Scientist: The feature that stands out on this target is a cysteine, the first of the two in its Cys-Pro-His-Cys redox motif. The protein is a glutaredoxin from Umboniibacter, and the binder is a small helical protein. What are the sequences?
Target: MNVTLYSTKSCPHCTAVKKWFRGHGIRYTELRVDQNSRAAKTLARKGLRGVPQVEVGGTFVLPLTYPKLTKACGIK
Starting binder: GEEEELDEAFRAFSRALRRAARNPEEGARALRAAFRRVVRRHGRSRPVEILYEFFSGRILRLVRRRRRR

Folding the sequences together gives this model.
């Protein structure tokens, strides 16, 4: 399962999502949108406004809610 | 094309954010000027607007922190 978190520095919502991932034993790759032009362009091309954004298996979790994250990550 | 437009926008907006770390209102002015320049050169596009909104939000937070003092 390939989980990618799009984040920035000093982002309380991003911190909460990271904490949620850690609490469920979910490994993830973090891309900092303010430091990574490729990540920023990816979000912009998809019309995704801001962070956090989460991609599971190449599909963005939209809207980004914990119930949808639970389902996307295969957690019961 | 779109790739060149987004690269130019990202570089200019990132530069404005770095300036905002030192002087938030100067950074805000720099961001607006950069956005106008990109739109003048390439026309208005949805991806550039999304990038602008992102960097604008980051800079606005810095402006608010300065004004609270």
């Amino acid at each position: 399962m390939n989980v990618t978190l799009y984040s920035t520095k000093s982002c309380p919502h991003c911190t909460a999502v990271k904490k949620w991932f850690r609490g469920h034993g979910i490994r993830y790759t973090e891309l900092r949108v303010d430091q990574n032009s490729r990540a920023a362009k990816t979000l912009a091309r998809k019309g995704l406004r801001g962070v956090p954004q989460v991609e599971v298996g190449g599909t963005f979790v939209l809207p980004l809610t914990y119930p949808k994250l639970t389902k996307a990550c295969g957690i019961k | 094309g779109e790739e060149e437009e987004l690269d130019e926008a990202f570089r200019a907006f990132s530069r404005a954010l770095r300036r905002a770390a030192r002087n938030p209102e100067e950074g805000a002015r720099a961001l607006r000027a950069a956005f106008r320049r990109v739109v003048r050169r390439h026309g208005r596009s949805r991806p550039v607007e999304i990038l602008y909104e992102f960097f604008s939000g980051r800079i606005l937070r810095l402006v608010r922190r300065r004004r609270r003092r």

Colleague: That cysteine is the target's Cys11, in a loop at one edge of the site. Beside it lie Thr8, Lys9 and Ser10. Further along come a loop around Asp34 and a helix carrying Lys41, Ala44 and Arg45, with Arg49 just beyond. The binder covers this with its first and third helices. The effects on binding are predictions, made by scoring interfaces that a model builds, so neither structures nor outcomes are measured. Whether any design really binds is unknown.

Scientist: Start at the beginning of the binder's third helix, where Pro47 packs on the target's Ala44. What happens to binding in the P47E mutant?

Colleague: It likely goes up, by a large margin, so Glu47 joins the parent sequence. Glu47 still packs on Ala44. Nearby, the binder's Phe54 trades Thr8 and Asp34 for Ala40, Leu43 and Gly50, and the binder's Arg46 is no longer close to the like-charged Arg49. A plausible reason is that an acid suits a stretch of target rich in Arg and Lys.

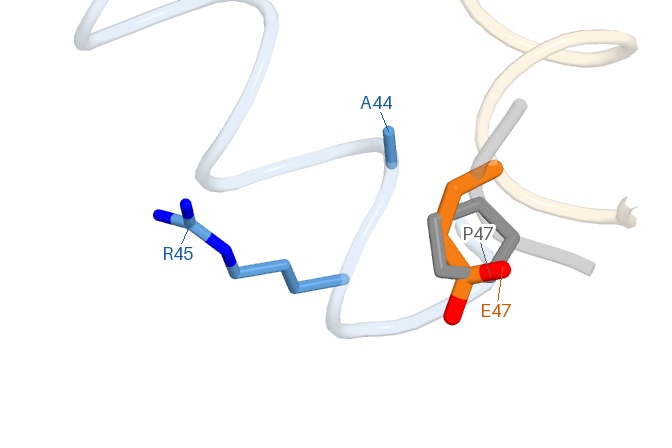
Close-up of P47E, with the old side chain in gray, the new one in orange and the target's Ala44 and Arg45 in blue. These views use one predicted model apiece and draw its polar contacts as dashes; the text goes by what most predictions agree on, which may be fewer bonds.

Scientist: Leu17, on the binder's first helix, only grazes the target's Asp34. Is the target bound less tightly after L17Y?

Colleague: Yes, less tightly, according to the prediction, so Leu17 stays. Tyr17 does pack on Asp34, and the binder's Arg58 gains an H-bond to the backbone of Lys9. But Phe54 swings back to Asp34 and leaves Ala40, Leu43 and Gly50. The new contact probably doesn't repay that lost nonpolar packing.

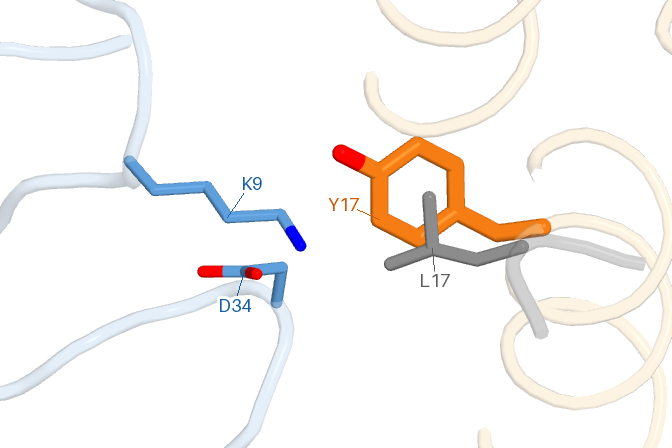
Close-up of L17Y with the target's Lys9 and Asp34.

Scientist: Back to position 47, now Glu. Does E47V make this a weaker binder of the target?

Colleague: Yes, much weaker by prediction, and the parent sequence keeps Glu47. The model no longer settles on a reliable placement for this mutant, so Val47 has no contacts worth reading. Val is nonpolar and uncharged, which fits the idea that the acid matters next to this basic surface.

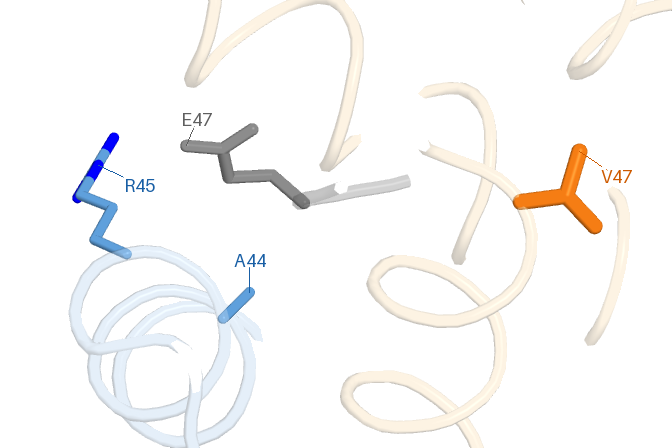
Close-up of E47V, the mutant laid onto the earlier design's pose, with the target's Ala44 and Arg45.

Scientist: Near the start of the first helix, the binder's Glu3 forms salt bridges with the target's Lys41 and Arg45. A labmate thinks the E3D mutant binds more poorly than the parent sequence. Is that so?

Colleague: No, predicted binding is comparable, and Glu3 stays. Asp3 keeps both salt bridges, and the binder's Phe10 also comes to pack on Asp34. The swap preserves the negative charge, which is probably what counts here.

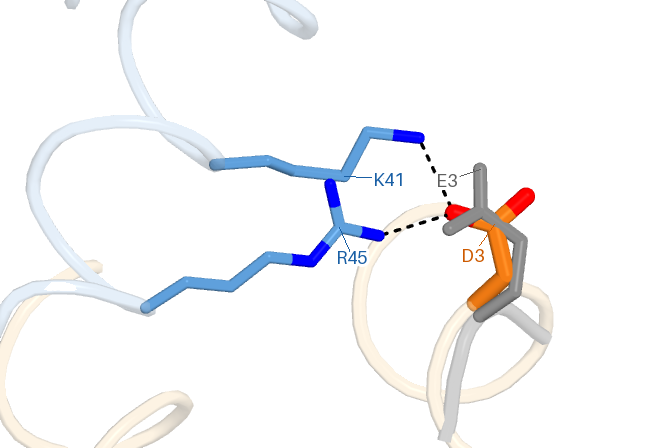
Close-up of E3D with the target's Lys41 and Arg45.

Scientist: Glu49, on the third helix, pairs with the target's Arg49. What happens to binding in the E49K mutant?

Colleague: It likely goes down, and by a lot, so Glu49 stays. The salt bridge disappears and Lys49 finds no lasting partner on the target. Phe54 gives up Ala40 for Val51, and the binder's Arg58 and Arg61 lose contacts with Lys9 and Thr8. Putting a positive charge where Arg49 had an acid for a partner is the likely fault.

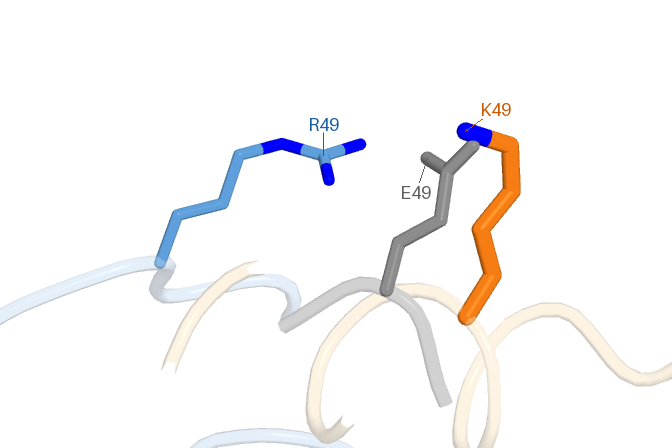
Close-up of E49K with the target's Arg49.

Scientist: Arg46 sits at the edge of the interface, brushing the target between Ala44 and Arg49. Is the target bound less tightly after R46K?

Colleague: No, about equally tightly, the prediction says, and Arg46 stays. Lys46 only skims Gly47 and Arg49. Farther along the helix, Arg58 gains an H-bond to the backbone of Lys9 while Arg61 loses one. One positive side chain replaces another at a spot with little contact, so a small effect makes sense.

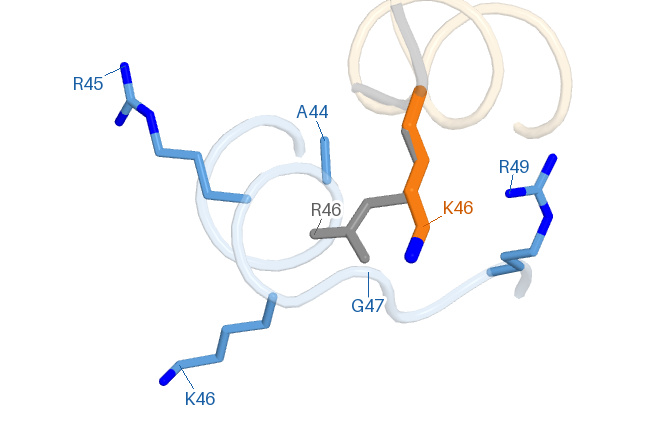
Close-up of R46K with the target's Ala44, Arg45, Lys46, Gly47 and Arg49.

Scientist: Now a pair, L6W+E53T. Leu6 packs on the target's Lys41, and Glu53 has a salt bridge with Arg49. Does the double swap make a weaker binder?

Colleague: No, predicted binding is about unchanged, and neither swap is kept. Trp6 reaches further, with an H-bond to Ser37 and packing on Ala40, Lys41 and Ala44. Thr53 replaces the salt bridge with an H-bond to the backbone of Arg49. Against that, Glu3 loses Arg45, Asp7 loses its salt bridge with Lys41, and Phe10 leaves Ala40. Gains and losses may cancel, but the pair can't show what each swap does alone.

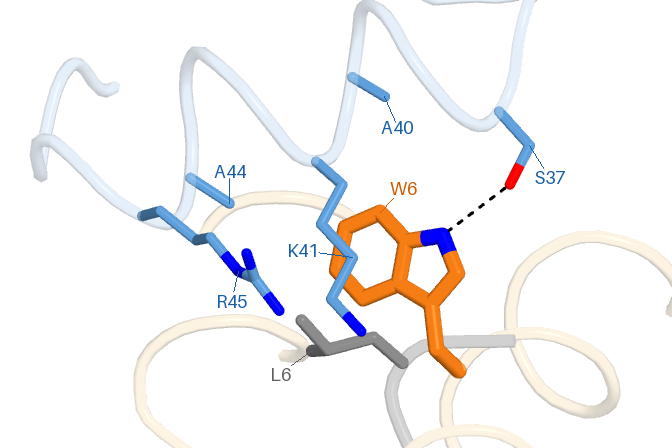
Close-up of L6W with the target's Ser37, Ala40, Lys41, Ala44 and Arg45.

Scientist: Next, F10V+R61L. Phe10 packs on the target's Gln35, Asn36, Ser37 and Ala40, while Arg61 H-bonds to Thr8 and to the backbone of Lys9 and Ser10. Is my labmate right that this mutant binds more poorly than the parent sequence?

Colleague: Yes, your labmate is right, and the predicted drop is large. Both original residues stay. Val10 keeps only Ser37, and Leu61 holds nothing steadily. Phe54 also leaves Ala40 and Leu43. A smaller side chain at 10 and the loss of a polar, charged one at 61 could each hurt; their shares can't be separated.

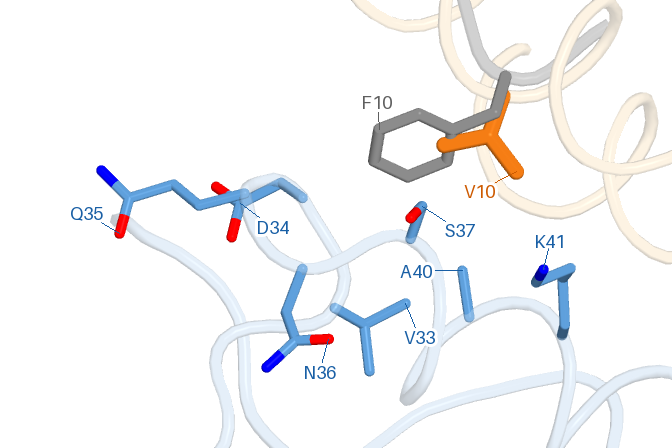
Close-up of F10V with the target's Val33, Asp34, Gln35, Asn36, Ser37, Ala40 and Lys41.

Scientist: Phe54 keeps coming up. In the parent sequence it packs on the target's Val33, Ala40, Leu43 and Gly50. What happens to binding in the F54E mutant?

Colleague: It likely falls sharply, so Phe54 stays. Glu54 picks up an H-bond to the backbone of Gly50 and still packs there, but Val33, Ala40 and Leu43 lose their partner. A charged side chain is a poor match for such a nonpolar pocket.

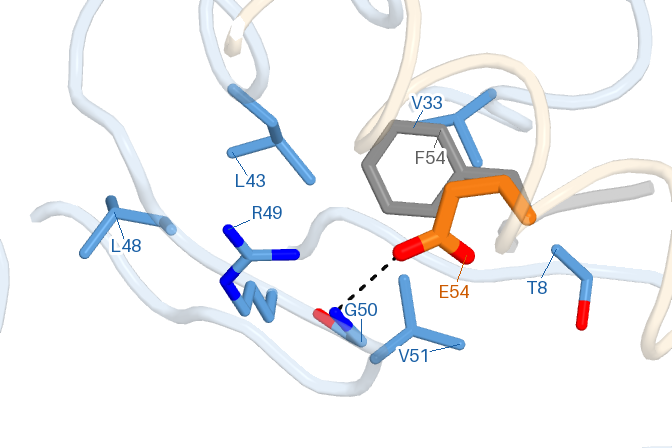
Close-up of F54E with the target's Thr8, Val33, Leu43, Leu48, Arg49, Gly50 and Val51.

Scientist: Try R46Y+I50V. Arg46 is the peripheral residue from before, and Ile50 packs on the target's Ala44, Gly47 and Arg49. Is the target bound less tightly?

Colleague: Yes, far less tightly, by prediction, and the parent sequence is unchanged. Oddly, the swapped positions look fine: Tyr46 packs on Gly47, and Val50 keeps all of Ile50's partners. The losses are elsewhere, with Phe54 leaving Ala40 and Leu43 and Phe10 leaving Gln35. Nothing here says which swap is responsible.

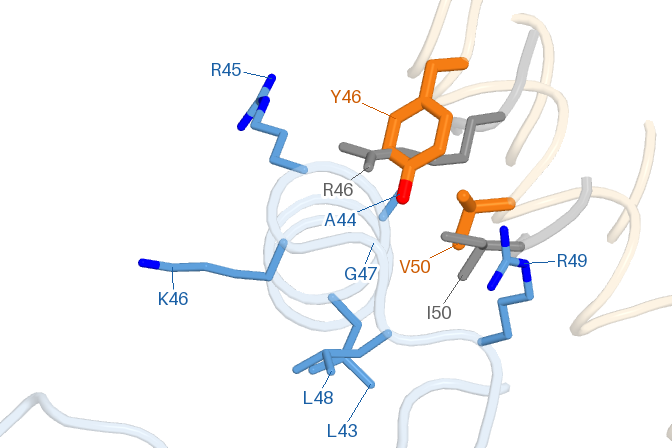
Close-up of R46Y and I50V with the target's Leu43, Ala44, Arg45, Lys46, Gly47, Leu48 and Arg49.

Scientist: Does F10K+E47Q make this a weaker binder? It changes the aromatic on helix 1 and the acid beside Ala44.

Colleague: Yes, much weaker in the prediction, so Phe10 and Glu47 remain. No trustworthy pose comes out, so there are no new contacts to compare. Gln47 is polar but uncharged, and E47V alone already does badly, so losing that acid may be part of it. Lys10 also gives up the aromatic ring, and its own share stays unknown.

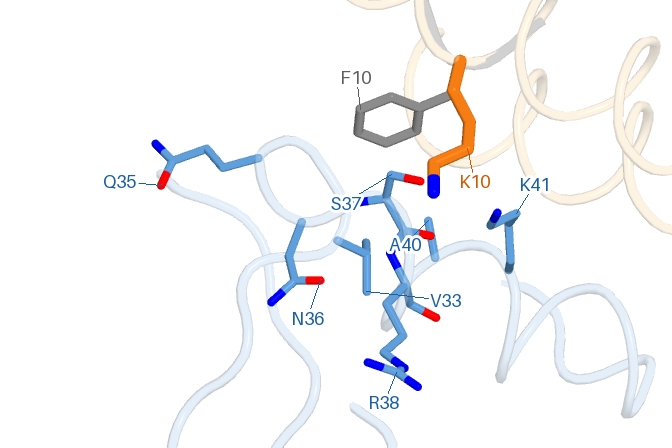
Close-up of F10K, the mutant laid onto the earlier design's pose, with the target's Val33, Gln35, Asn36, Ser37, Arg38, Ala40 and Lys41.

Scientist: What about E53N+R61D? One removes the acid facing the target's Arg49, and the other reverses the charge by Ser10. My labmate expects poorer binding than the parent sequence. Do you agree?

Colleague: Yes, the prediction is much poorer binding, and both swaps are dropped. Asn53 merely brushes Arg49, and Asp61 does the same at Ser10, so the salt bridge and Arg61's H-bonds are gone. Losing those polar links is the likely cause, though the blame can't be divided.

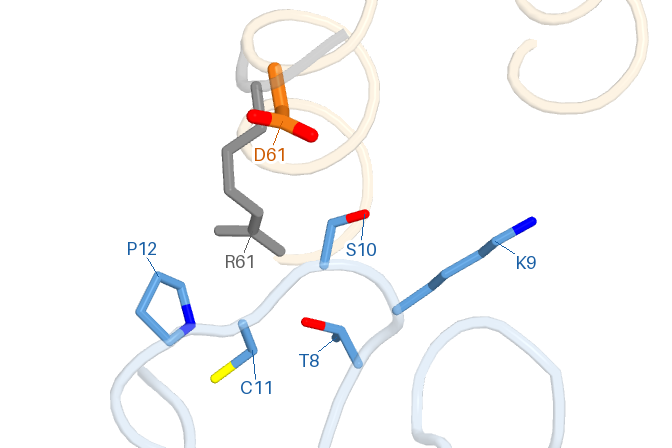
Close-up of R61D with the target's Thr8, Lys9, Ser10, Cys11 and Pro12.

Scientist: Further down helix 3, Phe55 packs on the target's Asp34 and Arg65 H-bonds to Ser10. What happens to binding in the F55Y+R65G mutant?

Colleague: It likely drops a long way, and the parent sequence stands. The model gives no dependable pose, so the contacts can't explain the result. Gly65 has no side chain to replace Arg65's H-bond, whereas Tyr55 is still aromatic, but the pair doesn't isolate either swap.

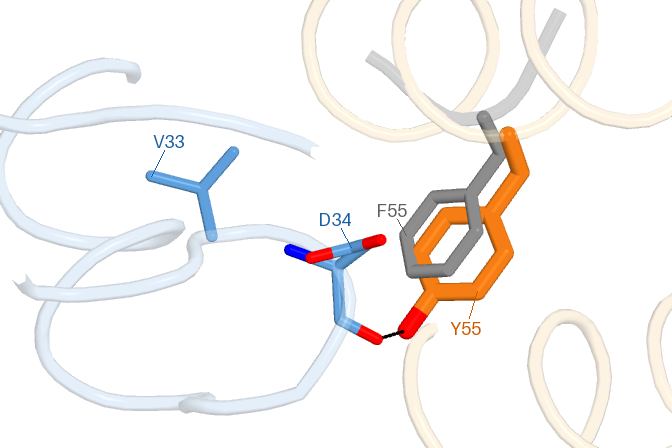
Close-up of F55Y with the target's Val33 and Asp34.

Scientist: Is the target bound less tightly after I50Q+R61M? That puts a polar side chain over Ala44 and a nonpolar one by Ser10.

Colleague: Yes, much less tightly, as predicted, so Ile50 and Arg61 stay. Again the placement is too uncertain to read. Gln50 is a polar stand-in for a nonpolar contact, and Met61 can't carry Arg61's charge or H-bonds. Either could matter.

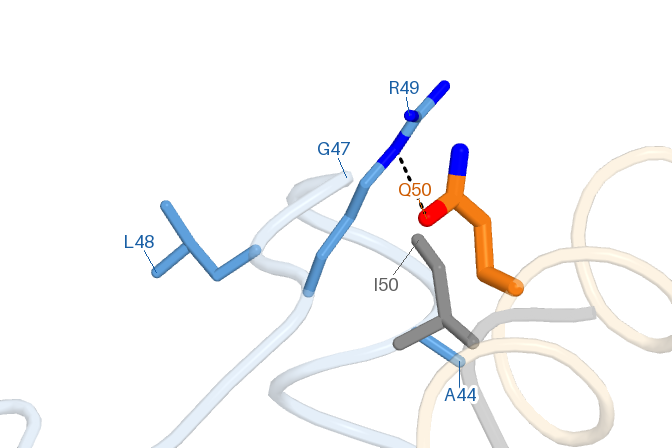
Close-up of I50Q with the target's Ala44, Gly47, Leu48 and Arg49.

Scientist: Then take I50V by itself. Does it make a weaker binder?

Colleague: Yes, far weaker by prediction, and Ile50 stays. Val50 still packs on Ala44 and Arg49 but loses Gly47. Val is slightly smaller, so a looser fit is plausible, though the contacts hardly account for so large a drop. It also shows that this swap alone is enough to hurt the earlier pair with R46Y.

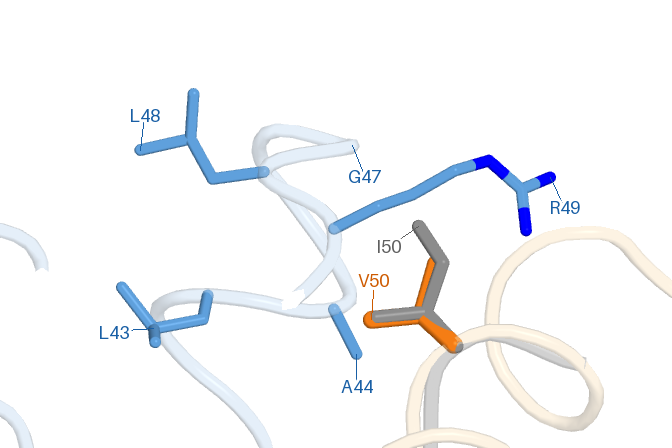
Close-up of I50V with the target's Leu43, Ala44, Gly47, Leu48 and Arg49.

Scientist: Next is D7L+R58M. Asp7 has a salt bridge with the target's Lys41; Arg58 has one with Asp34 and packs on Thr8 and Lys9. Does this mutant bind more poorly than the parent sequence, as my labmate says?

Colleague: Yes, your labmate's view matches the prediction, and the drop is large. Neither swap is kept. The whole pose shifts. Leu7 has no steady contact, and Met58 packs on Val33 and Gly50 instead. Glu47 gains a salt bridge with Arg45, but Glu3 loses its own there. Both swaps replace a charged side chain with a nonpolar one, which probably costs salt bridges, but the shares are unclear.

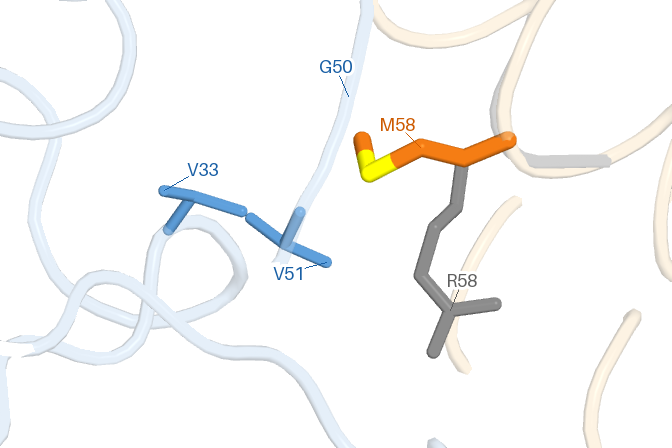
Close-up of R58M, the old binder laid onto the new pose, with the target's Val33, Gly50 and Val51.

Scientist: Two positions near the target's Asp34 change together in L17F+F55K. What happens to binding?

Colleague: It likely goes down, again by a lot, and Leu17 and Phe55 stay. On charge alone, Lys55 might seem a good partner for Asp34, yet the model finds no convincing pose. The contacts therefore don't explain the result.

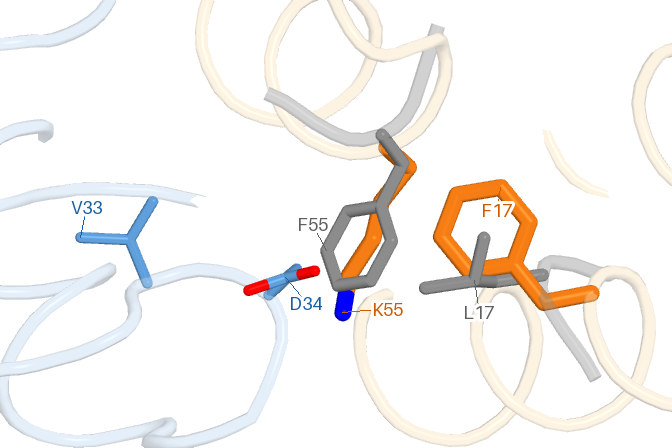
Close-up of L17F and F55K, the mutant laid onto the earlier design's pose, with the target's Val33 and Asp34.

Scientist: Now L51I+R58E. Leu51 packs on the target's Ala40 and Ala44, and the second swap reverses the charge near Asp34. Is the target bound less tightly?

Colleague: No, more tightly, by a plain margin in the prediction, and both swaps enter the parent sequence. Ile51 keeps Leu51's contacts. Glu58 gives up the salt bridge with Asp34 and now sits near that like charge, but it H-bonds to Thr8 and Ser10 and to the backbone of Lys9 and Ser10. Arg61 adds an H-bond to Ser10 and packing on Pro12. The new H-bonds may outweigh the repulsion, though the pair doesn't prove which swap helps.

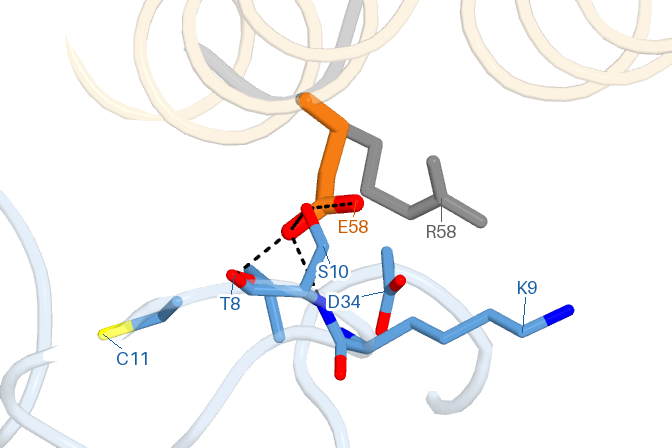
Close-up of R58E with the target's Thr8, Lys9, Ser10, Cys11 and Asp34.

Scientist: So which design comes out on top?

Colleague: The one carrying P47E, L51I and R58E, predicted to bind far better than the starting design.
Best design: GEEEELDEAFRAFSRALRRAARNPEEGARALRAAFRRVVRRHGRSREVEIIYEFFSGEILRLVRRRRRR

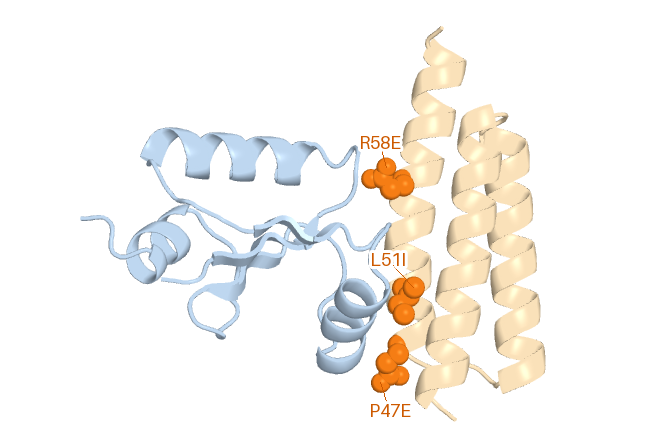
The whole final complex, target in pale blue and binder in pale orange, with the side chains that differ from the start as orange spheres.

Scientist: What does this target want from a binder, then?

Colleague: The predictions favor acids facing the basic patch of Lys41, Arg45 and Arg49. Glu47 and Glu49 have the clearest support, since single swaps there are costly. At position 3, Asp serves as well as Glu. Glu53 and Asp7 fit the pattern, but they are tested only in pairs, and Thr53 is tolerated alongside Trp6.

They also favor nonpolar side chains in the middle: Phe54 against Val33, Ala40, Leu43 and Gly50, and Ile50 over Ala44, Gly47 and Arg49. Even Val is a poor substitute for Ile50. Phe10 and Phe55 look worth keeping, with less certainty, and Leu17 is better than Tyr.

By the Cys11 loop, polar side chains that can H-bond look best, with Glu58 and Arg61 working around Thr8, Lys9 and Ser10. That evidence comes from paired swaps, so it is softer.

What to avoid is a positive charge at 49, an uncharged residue at 47 or an acid at 54. Position 46 accepts Arg or Lys alike.